The target, an acyl-CoA thioesterase from a Bdellovibrionales bacterium: MAQTYTEPYQVFLDDIDYWGVVSHHKWIAIFERLRTKAFAEPFKELLGAGFGLVVAGLTVSYKKPGIFNQKLTVEITPQSVGRASFEVKQVARDEKGEVLVEANVHLVYVDRAGRPVKVPDDARKRFLE

The starting design, an 85-residue minibinder: SEQSKTFPDGSTLTVTYDPKEQKFKASLNGKERGVLEIELNGDIEWNAKFEQLSPDLFSADIAYKGVNSSKPYYAEILVRPIDDD

The predicted pose of the binder on its target:
Amino acid sequence: MAQTYTEPYQVFLDDIDYWGVVSHHKWIAIFERLRTKAFAEPFKELLGAGFGLVVAGLTVSYKKPGIFNQKLTVEITPQSVGRASFEVKQVARDEKGEVLVEANVHLVYVDRAGRPVKVPDDARKRFLE
Amino acid sequence: SEQSKTFPDGSTLTVTYDPKEQKFKASLNGKERGVLEIELNGDIEWNAKFEQLSPDLFSADIAYKGVNSSKPYYAEILVRPIDDD
Repeated sequence: MAQTYTEPYQVFLDDIDYWGVVSHHKWIAIFERLRTKAFAEPFKELLGAGFGLVVAGLTVSYKKPGIFNQKLTVEITPQSVGRASFEVKQVARDEKGEVLVEANVHLVYVDRAGRPVKVPDDARKRFLE
Repeated sequence: SEQSKTFPDGSTLTVTYDPKEQKFKASLNGKERGVLEIELNGDIEWNAKFEQLSPDLFSADIAYKGVNSSKPYYAEILVRPIDDD
């Protein structure tokens, strides 16, 4: 079972929409930034030379609103690895551990031309560790 | 239960809900691209609004609630037609 990567996140005023809560697209951006951090160092060799990860699928459930100045924990957890893909789960929790937003992300490993390519065996093992 | 849309380019985005597993599943052109577990006991009512945002990006916006509740919940699905098999 692979380990969860976790960071603190504090809701800022520019996260807040007209309704006084964190907007849906801000959650998506927060989760994207977390993925970038989680993959940057452990998979540095994987992501060089024009290879990359593209989001082929993203599902998000908005369970509880985020409010100004709220202190959260944002998480990313490996779920599985396919031939050319990674699955991750991302969660934003309040200080009591209650889930605000939950996402599942299907990432595809691609070459310079955007074509899916096999995940190297060492990257597969490292993702699952 | 199931809702789907076939877009002008022939692409089909399908969302299913399995009440036993309490999961929404999204498929694009027959390939599963997403799973979303919900924590709502009992029967739900739900509706999906489907859009093609660009030639290679599709969305489903889901609103759901318990059949005996007035509290809505929201989910969003974004998928690309990429064949990783």

The site centred on a target strand running from Val54 to Tyr62. The binder laid a strand of its own alongside it, with binder residues 74, 76, 78 and 80 forming backbone hydrogen bonds to the target's Tyr62, Val60, Leu58 and Ala56. The target's Lys63 lay at one end of this pairing, and at the other the binder's tail reached the target's Ser85, His106 and Val108.

Each variant was compared with the reference, meaning the best design up to that point. All structures and outcomes here were predicted by computation, and none was measured.

## Valine 35 to isoleucine

Changing the binder's valine 35 to isoleucine left predicted affinity about the same. This strand residue hydrogen-bonded to the target's Thr59 through its backbone, which either side chain allowed. Valine stayed.

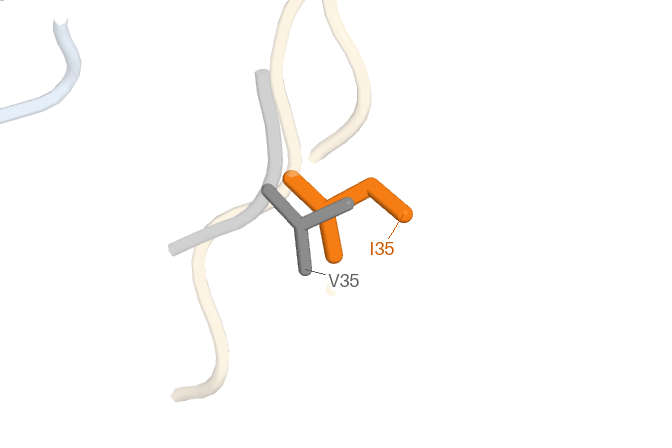
Valine 35 to isoleucine, with the old side chain gray and the new one orange; target residues, otherwise blue, are too distant to appear. In every panel, a dashed line is a polar contact in that particular model; the text goes by what most predictions agree on, which may be fewer bonds.

## Leucine 36 to serine

Computed binding hardly moved when leucine 36 went to serine. Leucine had rested against the target's Thr59 and Ser61, while the smaller serine reached only Thr59. Next door, binder Glu37 gained a salt bridge to the target's Lys89 but also approached the like-charged Glu102. The reference was unchanged.

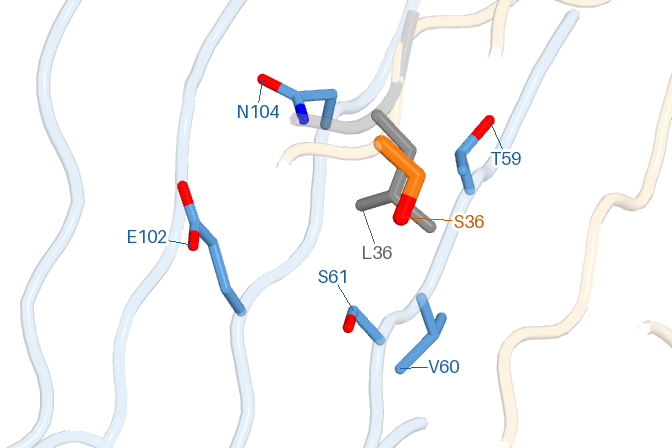
Leucine 36 to serine, near the target's Thr59, Val60 and Ser61.

## Isoleucine 82 to threonine

The substitution of isoleucine 82 to threonine was expected to hurt badly, and it was dropped. This tail residue had nestled against the target's Ala56 and Val108; with threonine, the binder could not be placed reliably. A smaller, more polar side chain probably suited that hydrophobic patch poorly.

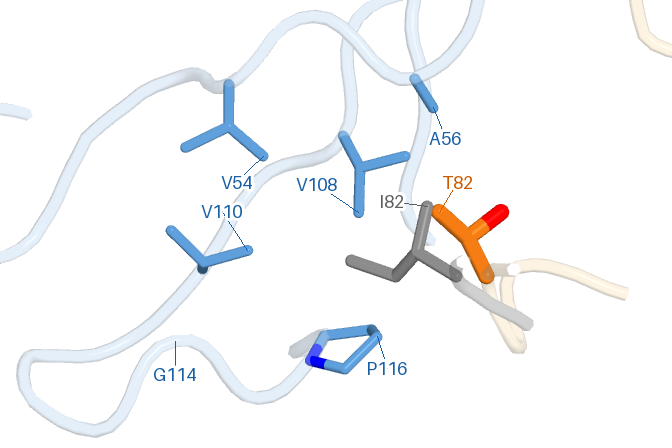
Isoleucine 82 to threonine, with the target's Val54, Ala56, Val108 and Pro116.

## Arginine 80 to phenylalanine

Taking arginine 80 to phenylalanine made the design less likely to bind, by the model. Arginine had paired with and leaned on the target's Ala56, and it also hydrogen-bonded to the backbone of Val55. A phenyl ring cannot donate such a bond, though the variant's placement was too uncertain to confirm that explanation. Arginine remained.

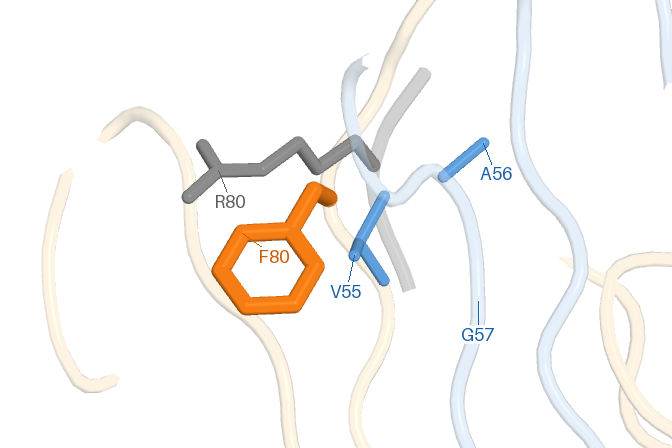
Arginine 80 to phenylalanine, beside the target's Val55, Ala56 and Gly57.

## Aspartate 83 to glutamate

Lengthening aspartate 83 to glutamate made no real difference to predicted affinity. Aspartate only grazed the target's Pro116, and glutamate brushed Pro116 and Val108 just as lightly. The substitution was not kept.

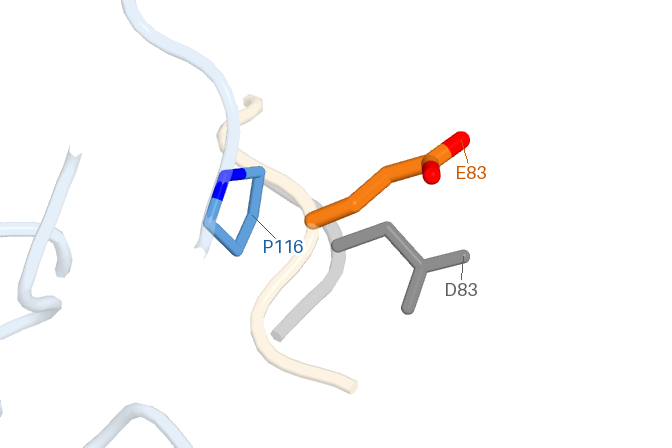
Aspartate 83 to glutamate, near the target's Pro116.

## Glutamate 39 to asparagine

Switching glutamate 39 to asparagine was expected neither to help nor to hurt. This binder loop residue gave up a salt bridge to the target's Lys63, suggesting that the bridge contributed little, as is common for charge pairs exposed to water. The reference kept glutamate.

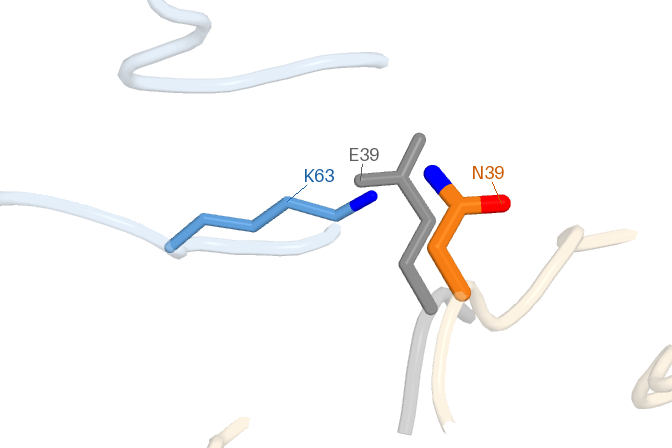
Glutamate 39 to asparagine, beside the target's Lys63.

## Aspartate 84 to isoleucine

With aspartate 84 changed to isoleucine, computed binding held steady. The tail residue lost hydrogen bonds to the target's Ser85 and His106 and its contact with Val108, settling against Ala56 instead. The new hydrophobic contact may have offset those losses. Aspartate stayed.

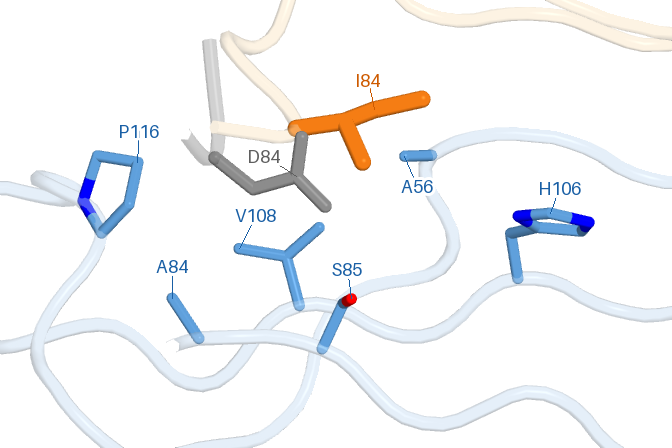
Aspartate 84 to isoleucine, among the target's Ala56, Ser85, His106 and Val108.

## Leucine 78 to glutamate

Predicted affinity was higher after changing leucine 78 to glutamate, and this variant became the reference. Both residues, midway along the pairing strand, made a backbone hydrogen bond with the target's Leu58 and lay against it. Binder Ile82 gained a contact with the target's Val54, but that had also appeared in neutral variants, so the contacts did not explain the gain.

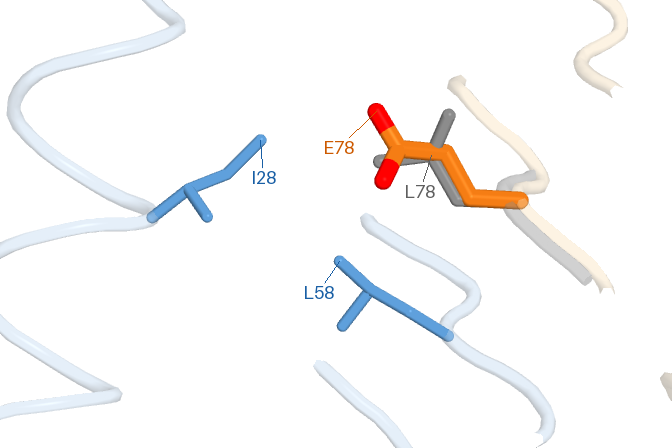
Leucine 78 to glutamate, with the target's Ile28 and Leu58.

## Aspartate 84 to threonine

Changing aspartate 84 to threonine left the design about as likely to bind, by the model. Threonine reached the target's Ser85 through a backbone hydrogen bond and touched His106 and Val108, apparently a fair exchange for aspartate's contacts. It was not carried forward.

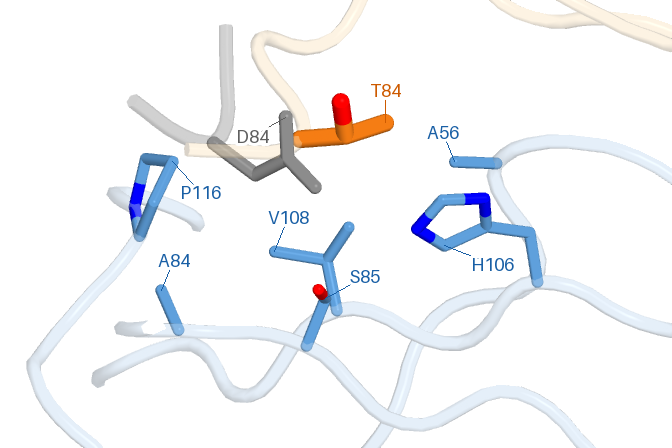
Aspartate 84 to threonine, near the target's Ser85, His106 and Val108.

## Glutamate 76 to threonine

Computed binding went up sharply with glutamate 76 to threonine, which joined Glu78 in the reference. Threonine preserved the backbone pairing with the target's Val60 and the hydrogen bond to Tyr62, and it now also sat snugly against Tyr62, as did binder Tyr74.

Threonine favors strand conformations and offers a methyl group beside its hydroxyl, which plausibly suited a tyrosine neighbour. The gain came despite losses elsewhere, including binder Val35's hydrogen bond to the target's Thr59.

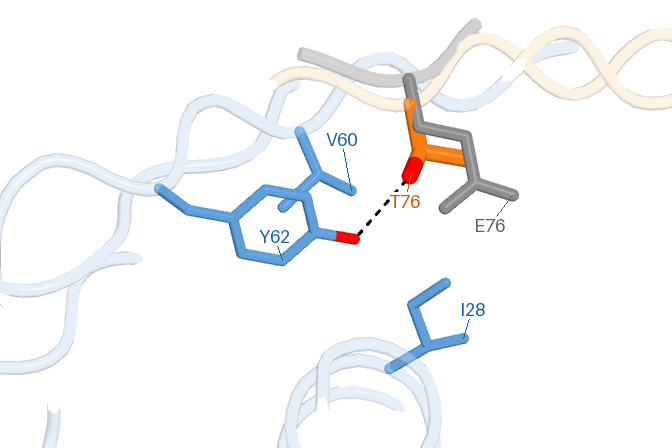
Glutamate 76 to threonine, with the target's Ile28, Val60 and Tyr62.

## Arginine 80 to glutamine

Shortening arginine 80 to glutamine was expected to reduce affinity. Glutamine kept the hydrogen bonds to the target's Val55 and Ala56 but lacked the contact that arginine made with Val54 in this reference. Arginine's reach or positive charge may therefore have mattered, and it was retained.

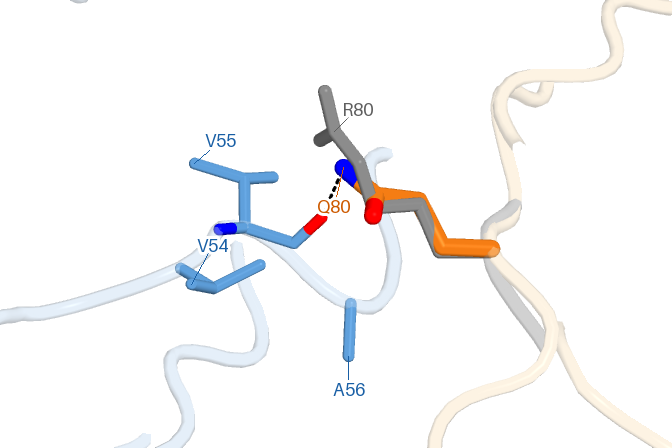
Arginine 80 to glutamine, beside the target's Val54, Val55 and Ala56.

## Aspartate 83 to tryptophan

Predicted affinity was essentially unchanged by aspartate 83 to tryptophan. The large ring lay across the target's Ala56, Gly57 and His106, where aspartate had only skimmed Val108 and Pro116. However, binder Ile82 lost its hold on Ala56 and Val108, so one hydrophobic contact seemed to displace another. The reference stood.

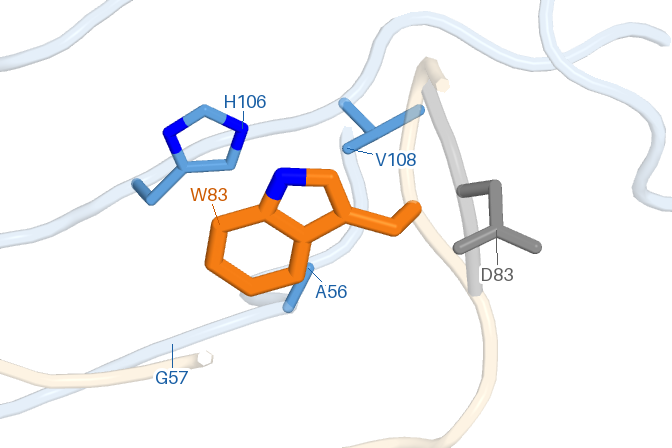
Aspartate 83 to tryptophan, with the target's Ala56, Gly57, His106 and Val108.

## Glutamate 78 to valine

Turning glutamate 78 to valine had little effect on computed binding. Valine kept both the backbone bond and the contact with the target's Leu58. A negative charge thus seemed unnecessary for the earlier gain over leucine, although glutamate stayed in the reference.

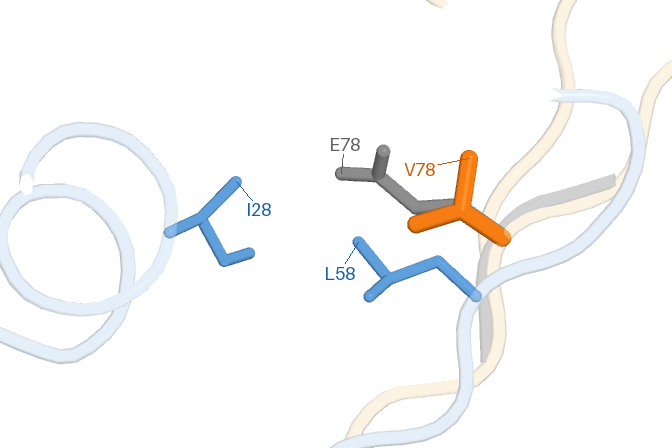
Glutamate 78 to valine, near the target's Ile28 and Leu58.

## Arginine 80 to glutamate

Reversing a charge, arginine 80 to glutamate, gave a much lower predicted affinity and was discarded. Glutamate still paired with the target's Ala56 and rested on it, but lost both the Val54 contact and the hydrogen bond to Val55's backbone. Unlike arginine or glutamine, a carboxylate cannot donate to a backbone carbonyl, which may explain the steeper fall.

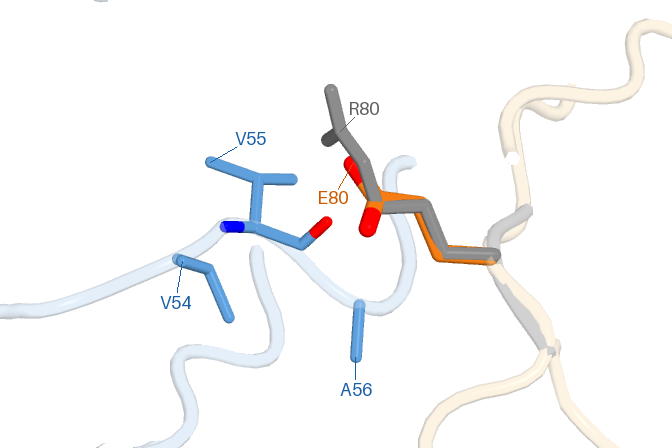
Arginine 80 to glutamate, beside the target's Val54, Val55 and Ala56.

## Glycine 34 to methionine, aspartate 61 to asparagine

Together, glycine 34 to methionine and aspartate 61 to asparagine were expected to enhance affinity, and both entered the reference. Glycine had made no lasting target contact, whereas methionine stretched from its strand across the target's Gly57, Leu58 and Thr59. Binder residue 61 had no steady contact in either form.

Elsewhere, binder Arg80 regained the target's Ala56, and binder Ile82 traded Pro116 for Val54. Methionine's added surface was a plausible contributor, but neither substitution was tried alone.

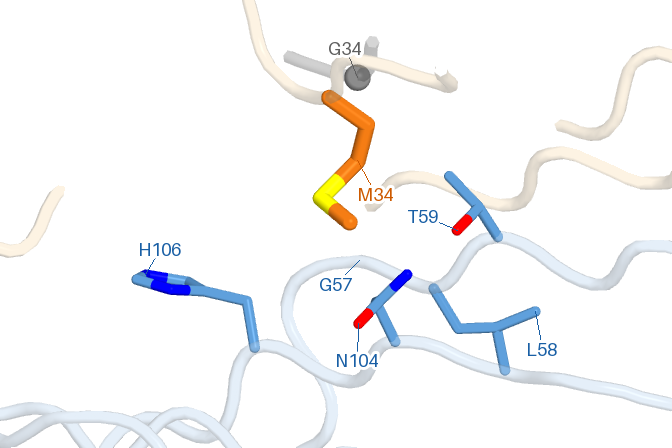
Glycine 34 to methionine, with the target's Gly57, Leu58 and Thr59.

## Tyrosine 74 to phenylalanine

Computed binding stayed level on changing tyrosine 74 to phenylalanine. Either ring sat against the target's His24 and Tyr62, with the backbone bond to Tyr62 intact, so the hydroxyl appeared dispensable. Tyrosine remained.

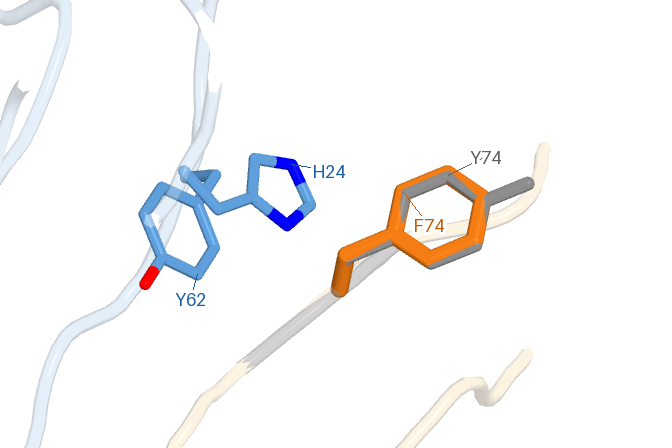
Tyrosine 74 to phenylalanine, beside the target's His24 and Tyr62.

## Glutamate 39 to asparagine, glutamate 78 to glutamine

A variant combining glutamate 39 to asparagine with glutamate 78 to glutamine roughly matched the reference in predicted affinity. The salt bridge to the target's Lys63 disappeared, while glutamine reproduced glutamate's contacts with Leu58. Neither substitution was kept.

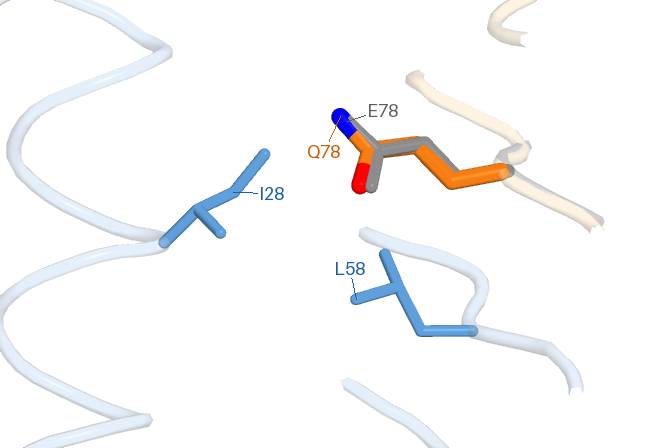
Glutamate 78 to glutamine, near the target's Ile28 and Leu58.

## Glutamate 39 to asparagine, glutamate 78 to threonine

Computed binding went down when glutamate 39 to asparagine came with glutamate 78 to threonine, and the pair was dropped. The bridge to the target's Lys63 was again absent, but only residue 78 differed from the previous variant, which pointed to threonine. It kept the backbone bond to the target's Leu58 yet no longer pressed against that residue, a likely reason for the decline.

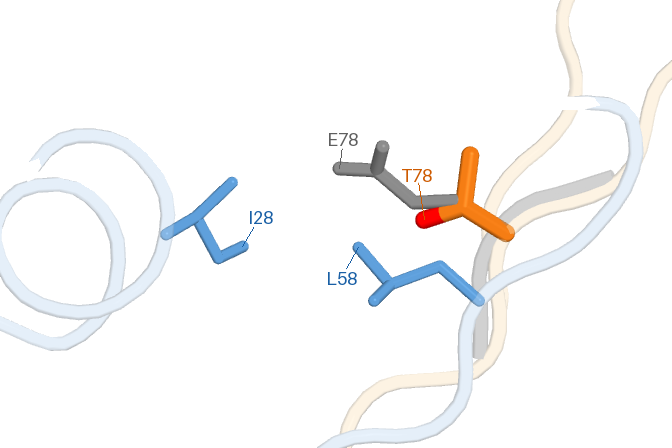
Glutamate 78 to threonine, near the target's Ile28 and Leu58.

## Glutamate 39 to aspartate

Trimming glutamate 39 to aspartate was expected to leave affinity much as it was. The shorter acid lost the salt bridge to the target's Lys63, again at no evident cost. The reference did not change.

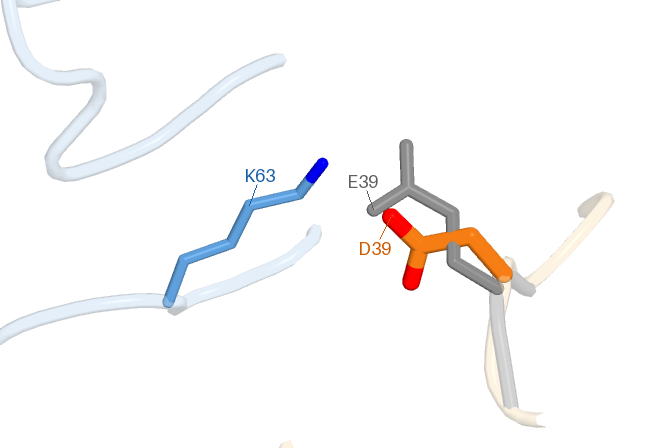
Glutamate 39 to aspartate, with the target's Lys63.

## The best design

The best design overall: SEQSKTFPDGSTLTVTYDPKEQKFKASLNGKERMVLEIELNGDIEWNAKFEQLSPDLFSANIAYKGVNSSKPYYATIEVRPIDDD

It carried methionine 34, asparagine 61, threonine 76 and glutamate 78. Its predicted affinity was far higher than the starting design's, and its interface was modelled with confidence.

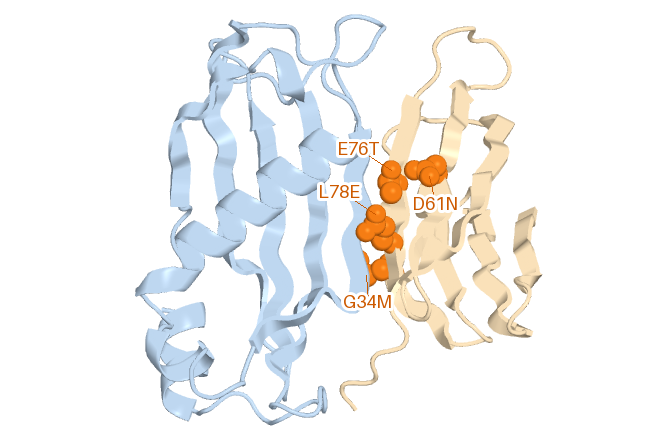
The whole final complex, with the target pale blue, the binder pale orange and side chains that differ from the start as orange spheres.

## What this target wants

The predictions favored a binder strand paired with the target's backbone from Ala56 to Tyr62. Along it, they favored an aromatic ring at binder position 74 against His24 and Tyr62, and threonine at 76 to both touch and hydrogen-bond Tyr62. At 78, glutamate, glutamine and valine served similarly against Leu58, while leucine and threonine fared worse.

Binder positions 80 and 82 were especially sensitive. The model preferred arginine at 80, bonding to the target's Val55 backbone, over glutamine, phenylalanine and above all glutamate. At 82 it strongly preferred hydrophobic isoleucine to threonine beside the target's Val108. Methionine at 34, covering the target's Gly57 to Thr59, was favored in combination with asparagine at 61.

Binder positions 35, 36, 39, 83 and 84 tolerated the single substitutions tried. The predictions gave little reason to preserve the Lys63 salt bridge, or to add bulk to the tail at the expense of Ile82's contacts.